# Editing a minibinder against a Pseudoxanthomonas rhodanese-like domain-containing protein

Target sequence: MLGAAAPVPLAKPVLTSDSAVARTCLVDAATASKDARVIDLRPRDQYAAFHIPGADNQPMTALMNQGSKKAVVYDGGKLPQDAQLLCERLARYGLTQFQVIDGGLASWSQLHAPARAAEVSRLSDADVSSALLANEGQVLALSAEFNPVLKSIQSQARKPGKRLIVLASSPALLPQIQKQLSRKPGGRTALYWIGDAGRLQSLISTHIAQDQKRLEGPGHSNTCSSL

Starting binder: NIFDGWEETVKDEEQLKDSIYNMLLLVYYLGDEDYYEEAKEYSLKILARVTKDKSEEEQKELEKEVEKIFEKYKNAETDEEIYDILYG

Structure prediction before any mutation:
Amino acid sequence: MLGAAAPVPLAKPVLTSDSAVARTCLVDAATASKDARVIDLRPRDQYAAFHIPGADNQPMTALMNQGSKKAVVYDGGKLPQDAQLLCERLARYGLTQFQVIDGGLASWSQLHAPARAAEVSRLSDADVSSALLANEGQVLALSAEFNPVLKSIQSQARKPGKRLIVLASSPALLPQIQKQLSRKPGGRTALYWIGDAGRLQSLISTHIAQDQKRLEGPGHSNTCSSL
Amino acid sequence: NIFDGWEETVKDEEQLKDSIYNMLLLVYYLGDEDYYEEAKEYSLKILARVTKDKSEEEQKELEKEVEKIFEKYKNAETDEEIYDILYG
């Protein structure tokens, strides 16, 4: 409530990204118009595997050449801030004719194509370690083997971010979860990682080691492969 | 059965306590009260297995702890309350 009104803009050419611009740019995945022109910004191979029906595949740079035609655009939506950052980029280029699907394909497919959601919203090994260490979402661990790994993260976390991070040792439970999530349009967007706890532990340990190397600065030449 | 993975993988009381929170989060997202009752049944079955070598007094005390967790979940009315139970 308190943040509903940005400072009253009096004479505002905005050189910087503005949360008011982001609010008018974002469109809810549940209410995105089926009759709107839709543009998929992802790489061609991802588009070819699955995309919003009727969407054209074009890179971000091609949006500069669209003239003033309105369209709804999306990316994969795997990071919570991706849509807001995309809105800020569009505003910097003066491309106000575009709206961005909040949560991207991940949110859209959860609601409208739940059978494909775990494929579309699959977290890579690199992304899962990043998401867990940054506390980007509530964790739904579908087996006891994950709990020791999650405890080792020492989540200082206050509340988790806006995602639901599903950890599964196999895909067997995912169709039921996907079906139920499609019935909750205001709920968390799920991202799925499939693998065993040993692999997850290795990914977490590697990520922490890489972070420590960054904090020690470029003069440190020790290689992490000595593990 | 959707909870069989936990029945097969939980080795001790500590793992069970963590797994109860995982099962309850799953129950929340499935949204069907039958899953709540089933998760409770599985949790108590697992508890009996992993505490069979403990005294009768310890077993009853641990049963109370499990039932208290499920009762807190059942009485929660908001997502924030559920979050506090799971992460509190």
């Amino acid at each position: 409530m308190l943040g509903a009104a940005a400072p009253v803009p009096l004479a505002k050419p905005v050189l910087t990204s503005d949360s008011a611009v982001a609010r008018t740019c974002l469109v809810d995945a549940a209410t995105a118009s089926k009759d709107a022109r839709v543009i998929d910004l992802r790489p061609r191979d991802q588009y070819a595997a699955f995309h919003i029906p009727g969407a054209d595949n074009q890179p971000m740079t091609a949006l500069m050449n669209q003239g003033s035609k309105k369209a709804v655009v999306y990316d994969g939506g795997k990071l919570p801030q991706d849509a807001q950052l995309l809105c800020e980029r569009l505003a910097r280029y003066g491309l106000t004719q575009f709206q961005v699907i909040d949560g991207g394909l991940a949110s859209w497919s959860q609601l409208h194509a739940p059978a494909r959601a775990a494929e579309v919203s699959r977290l890579s090994d690199a992304d899962v370690s990043s998401a867990l260490l940054a506390n980007e979402g509530q964790v739904l661990a579908l087996s006891a083997e994950f709990n020791p790994v999650l405890k080792s993260i020492q989540s200082q976390a206050r509340k988790p971010g806006k995602r639901l991070i599903v950890l599964a040792s196999s895909p067997a439970l995912l169709p039921q979860i996907q079906k139920q999530l499609s019935r909750k349009p205001g709920g968390r967007t799920a991202l799925y990682w499939i693998g065993d706890a040993g692999r997850l532990q290795s990914l977490i340990s590697t990520h922490i080691a890489q972070d420590q190397k960054r904090l020690e600065g470029p003069g440190h030449s020790n290689t992490c492969s000595s593990l | 059965n959707i909870f069989d993975g936990w029945e097969e993988t939980v080795k001790d009381e500590e793992q069970l306590k963590d797994s109860i929170y995982n099962m309850l989060l799953l129950v929340y997202y499935l949204g069907d009260e039958d899953y709540y009752e089933e998760a409770k049944e599985y949790s108590l079955k697992i508890l009996a297995r992993v505490t069979k070598d403990k005294s009768e007094e310890e077993q009853k005390e641990l049963e109370k702890e499990v039932e208290k967790i499920f009762e807190k979940y059942k009485n929660a009315e908001t997502d924030e309350e559920i979050y506090d139970i799971l992460y509190g």

All structures and binding effects described here were computed, not measured.

## Step 1: Positions 5 and 15

Changing the binder's G to N at position 5 and Q to M at position 15 gave a design predicted to bind better. In helix 1, glycine had made no lasting contact, whereas N5's amide hydrogen-bonded to target S143 and S169. In helix 2, Q15 had only grazed target N147, while the nonpolar M15 rested against target A144. Either could have helped, and this design became the current lead.

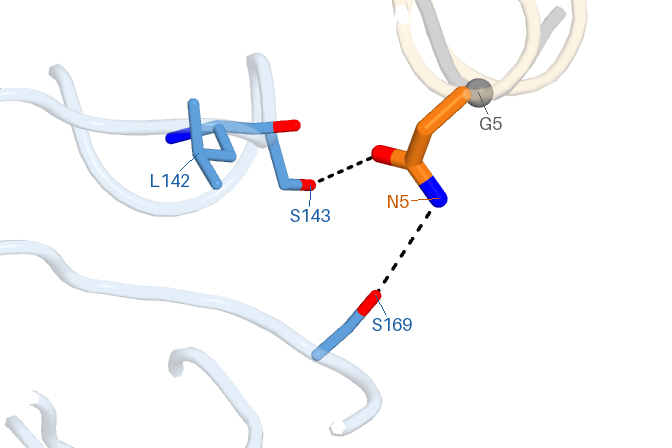
G to N at position 5 near target L142, S143 and S169, with the old residue gray, the new orange and the target blue. These views use one predicted model apiece and draw its polar contacts as dashes; only those that persist from model to model count as bonds in the text.

## Step 2: Positions 6 and 29

With W to M at position 6 and Y to F at position 29, the binder was predicted to bind far worse. W6 had lain against target L142 and A144, a surface the slimmer methionine hardly reached. Lacking a hydroxyl, F29 lost tyrosine's hydrogen bonds to target Q138 and R188. Both edits were dropped.

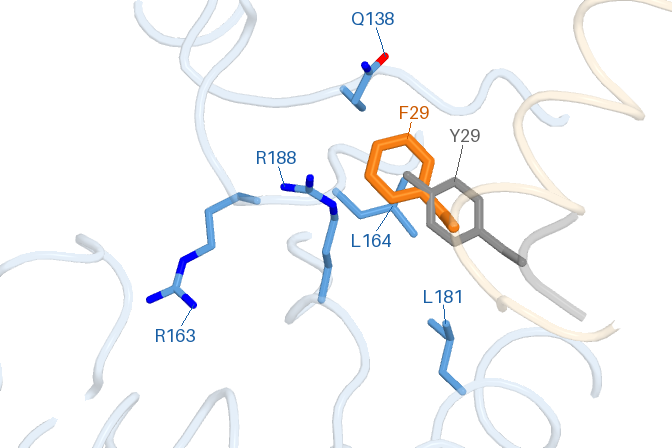
Y to F at position 29, with target Q138, L164, L181 and R188.

## Step 3: Positions 15, 25, 83 and 87

M to E at position 15, L to F at 25, Y to V at 83 and Y to F at 87 yielded a variant predicted to bind far worse. It could not be placed reliably, so its contacts offered no explanation. In the current lead, L25 met target L140, and helix 5's Y83 hydrogen-bonded to target Q138.

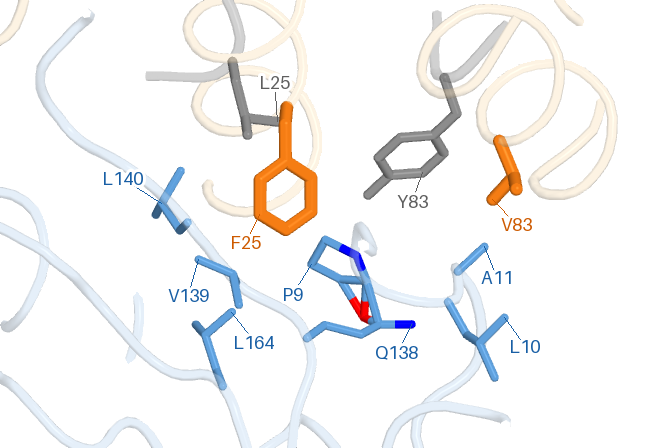
L to F at position 25 and Y to V at 83, near target Q138, V139 and L140.

## Step 4: Positions 7 and 29

After E to L at position 7 and Y to I at position 29, the design was predicted to bind better. Position 7 had no stable target contact either way. I29, in helix 2, gave up tyrosine's hydrogen bonds but stayed against target L181, suggesting that a branched hydrocarbon suited this nonpolar spot. Both edits entered the current lead.

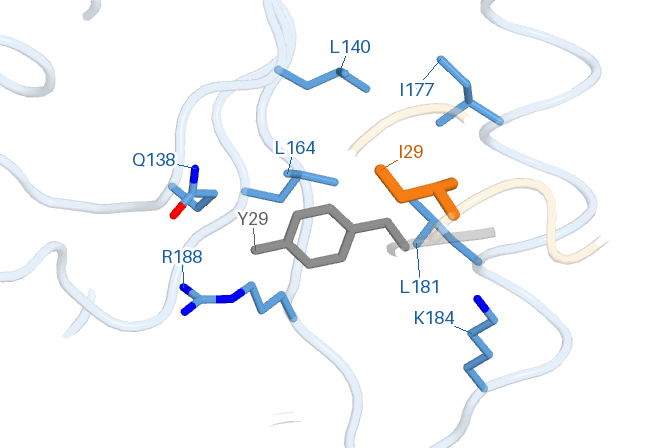
Y to I at position 29, with target L164, L181 and R188.

## Step 5: Positions 2 and 87

I to L at position 2 and Y to W at position 87 left the binder predicted to bind worse. Loop residue 2 moved from target L173 to Q176, and the larger ring at 87 left target P160 for L10 and Q138. The pose shifted and binder N5 lost target S143, possibly outweighing the new contacts.

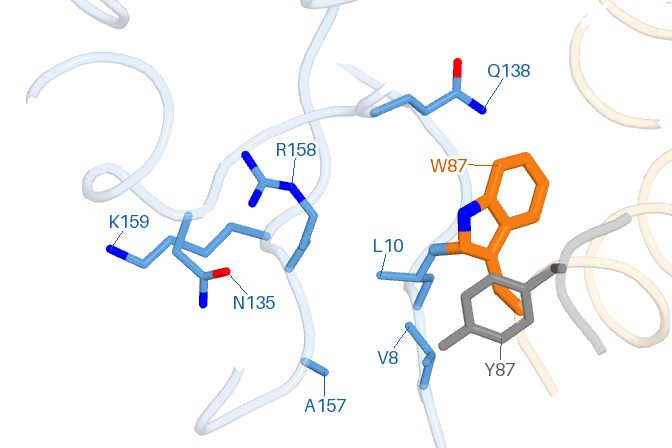
Y to W at position 87, near target L10, Q138 and R158.

## Step 6: Positions 29 and 83

A variant with I to A at position 29 and Y to F at position 83 was predicted to bind far worse. Alanine scarcely reached target L181, probably leaving the space isoleucine had filled underpacked. Meanwhile, the ring at 83 moved from target R188 to Q138.

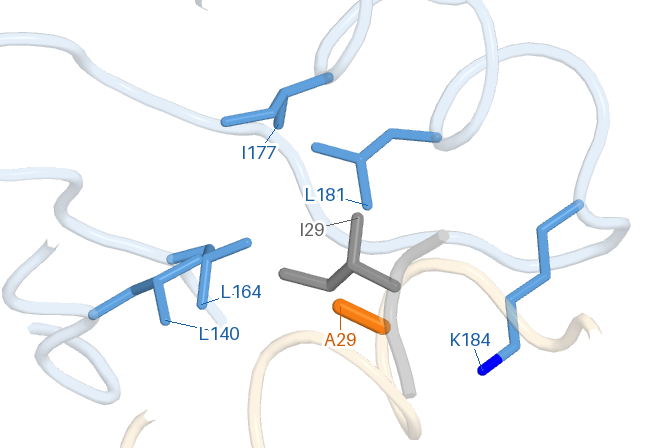
I to A at position 29, with target L164, L181 and K184.

## Step 7: Positions 15, 18, 67 and 83

Combining M to Q at position 15, D to A at 18, E to L at 67 and Y to D at 83 made a binder predicted to bind worse. In helix 2, uncharged A18 could not keep aspartate's salt bridge to target K151, and Q15 only skimmed target A144. D83 lost contact with target R188, while position 67, in helix 4, stayed off the interface.

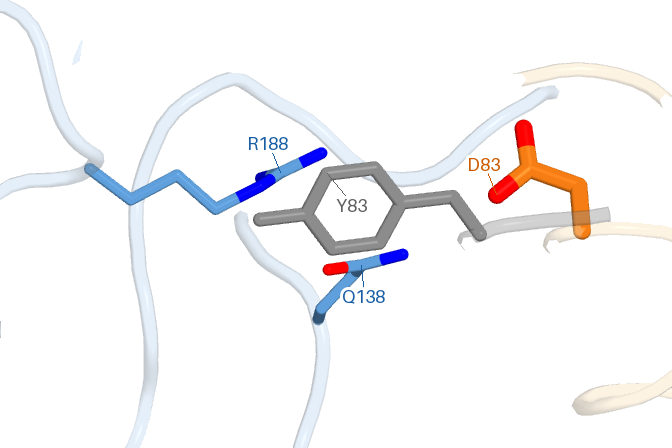
Y to D at position 83, with target Q138 and R188.

## Step 8: Positions 15 and 25

With M to E at position 15 and L to Q at position 25, the design was predicted to bind about as well as the current lead, which stayed in place. The polar replacements loosened contact with target A144 and L140, respectively. Binder N5 gained a hydrogen bond to target L142's backbone, perhaps compensating.

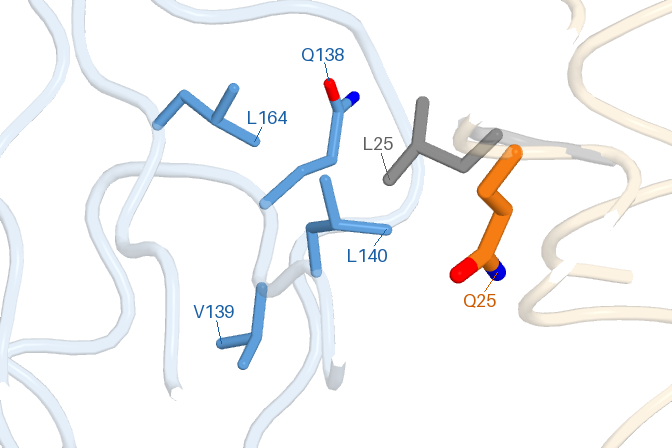
L to Q at position 25, near target Q138, V139 and L140.

## Step 9: Positions 14, 83, 85 and 88

E to D at position 14, Y to N at 83, I to V at 85 and G to N at 88 produced a design predicted to bind better. The shorter D14 lost a salt bridge to target K151, and N83 sat against target P160 where tyrosine had met R188. Positions 85 and 88 formed no persistent target contacts. These changes did not clearly explain the gain, but all were carried forward.

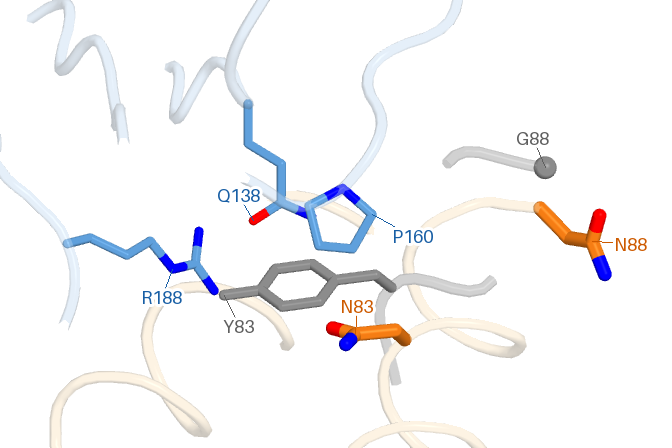
Y to N at position 83 and G to N at 88, with target Q138, P160 and R188.

## Step 10: Positions 5 and 9

Given N to H at position 5 and T to L at position 9, the binder was predicted to bind far worse. Both helix 1 residues stayed against the target, but H5 lost the hydrogen bond to target S143, and L9 had no hydroxyl to bond with target A144's backbone. Contact alone apparently could not replace these polar links.

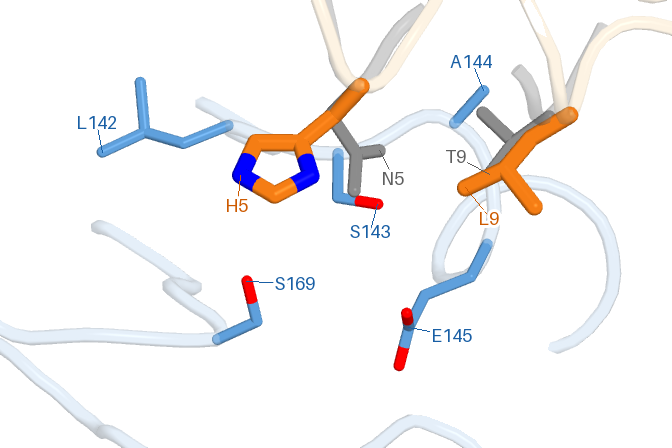
N to H at position 5 and T to L at 9 near target S143, A144 and E145, with the old binder overlaid on the new pose.

## Step 11: Positions 5, 26, 28 and 29

The variant carrying N to D at position 5, L to M at 26, Y to H at 28 and I to K at 29 was predicted to bind far worse. D5 lost the hydrogen bond to target S143, and M26 lost leucine's contact with target I177. H28 and K29 made backbone hydrogen bonds with target K184, and K29 also bonded to target Q138. However, its positive charge lay near target R188, where repulsion was likely.

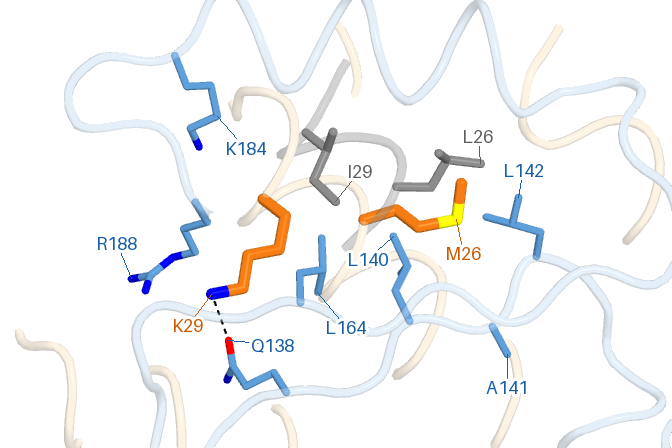
I to K at position 29 and L to M at 26, with target L140, K184 and R188.

## Step 12: Positions 6, 18, 19 and 26

W to Q at position 6, D to I at 18, S to V at 19 and L to V at 26 resulted in a binder predicted to bind far worse. No dependable pose emerged. Plausible causes included losing W6's ring, removing D18's charge and shortening L26, which had nestled among target L140, L142 and I177.

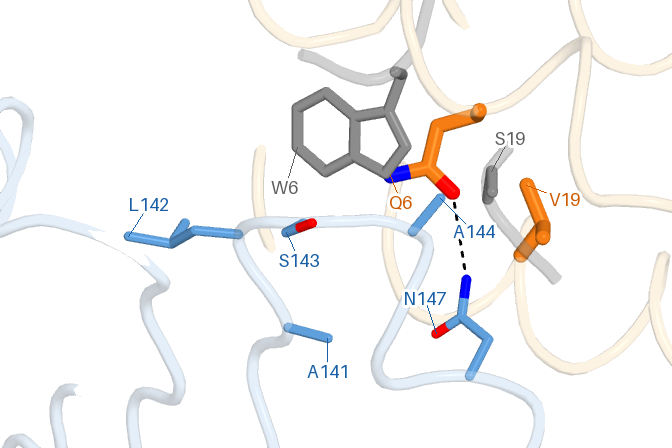
W to Q at position 6 and S to V at 19, near target L142, A144 and N147.

## Step 13: Positions 5, 9, 15 and 18

Following N to Y at position 5, T to A at 9, M to Q at 15 and D to Q at 18, the design was predicted to bind far worse. The pose moved, Y5 and A9 lost the hydrogen bonds to target S143 and A144, and Q15 left A144. Neutral Q18 still met target N147, but the salt bridge to K151 was gone.

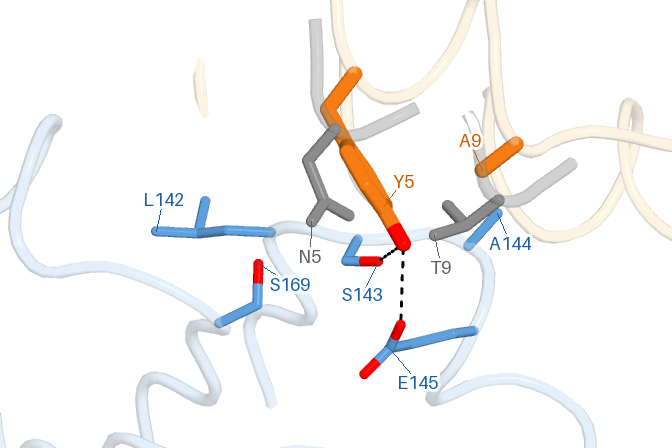
N to Y at position 5 and T to A at 9, with target S143, A144 and E145.

## Step 14: Positions 9, 10, 15 and 83

T to S at position 9, V to T at 10, M to Q at 15 and N to Y at 83 gave a variant predicted to bind worse. S9's hydroxyl kept the bond to target A144's backbone and added one to S143, but binder N5 lost S143 as the pose changed. T10 and Q15 merely brushed target A144, and Y83 did not retain asparagine's contact with target P160.

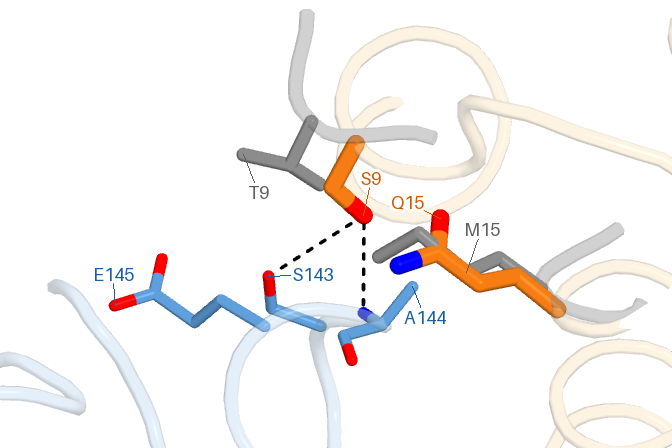
T to S at position 9 and M to Q at 15, with target S143, A144 and E145.

## Step 15: Positions 2, 6, 10 and 22

With I to V at position 2, W to I at 6, V to F at 10 and N to F at 22, the binder was predicted to bind far worse. Its placement was too uncertain to assign a cause. Phenylalanine could not have reproduced the hydrogen bonds from helix 2's N22 to target N147 and the A141 backbone, and W6's broad ring was also missing.

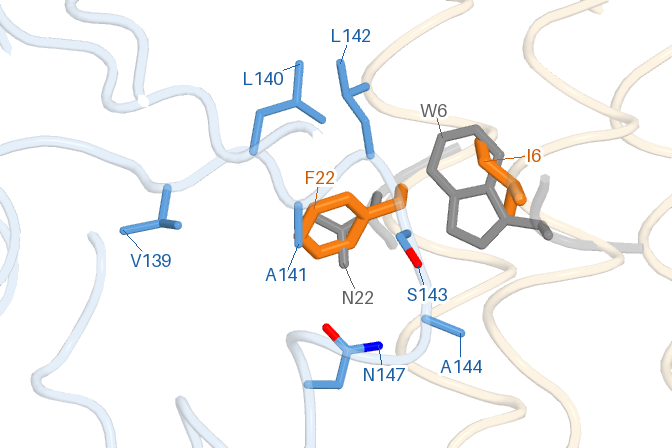
N to F at position 22 and W to I at 6 near target A141, L142 and N147, with the variant overlaid on the earlier pose.

## Step 16: Positions 10 and 35

V to A at position 10 and Y to H at position 35 left the design predicted to bind much as before, and neither was kept. Loop residue 10 remained at the fringe of target A144. In helix 3, H35 lost tyrosine's hydrogen bond to target Q176, suggesting that bond was dispensable.

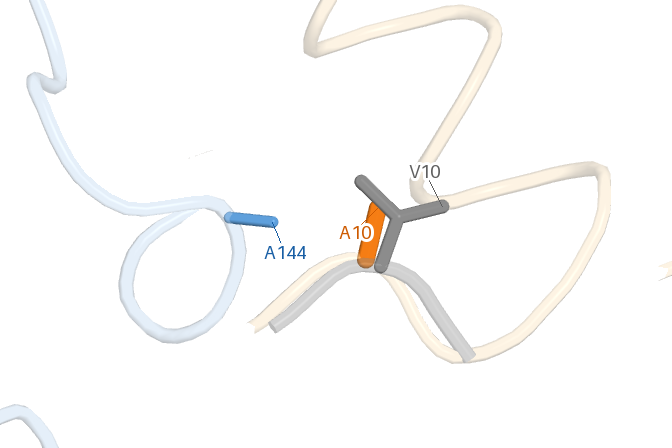
V to A at position 10, beside target A144.

## What the target wants

The best design came from step 9 and held the edits of steps 1, 4 and 9. It was predicted to bind far better than the start, with a confidently modelled interface.

Final binder: NIFDNWLETVKDEDMLKDSIYNMLLLVYILGDEDYYEEAKEYSLKILARVTKDKSEEEQKELEKEVEKIFEKYKNAETDEEINDVLYN

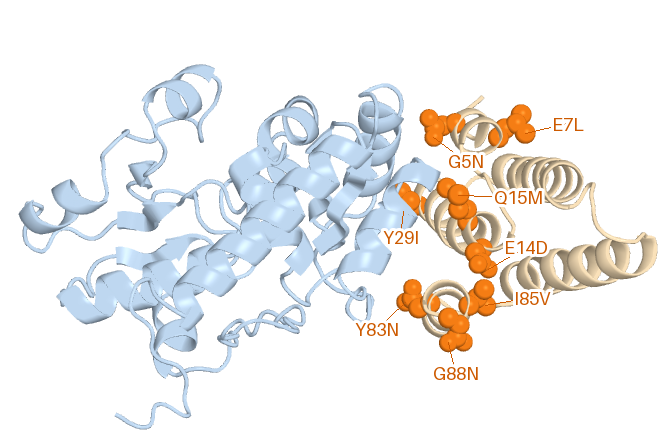
The final complex, with the target pale blue, the binder pale orange and changed side chains as orange spheres.

Because edits always came in groups, preferences at single positions are inferences. Along target residues 141–147, the predictions favor compact hydrogen-bonding side chains, namely binder N5, T9 and N22, alongside the large ring of W6. They also favor an acid at binder position 18, facing target K151.

For the nonpolar patch of target L140, L142, I177 and L181, the predictions favor branched hydrocarbons: binder L26 and I29. At the edges, they lean toward binder I2 against target L173, N83 against P160 and Y87 against R158 and K159. Binder positions 10, 15, 25 and 35 tolerated some substitution.

The predictions argue against replacing W6 with smaller residues, removing the hydrogen bonds at binder positions 5, 9 and 22, and putting either alanine or a positive charge at binder position 29.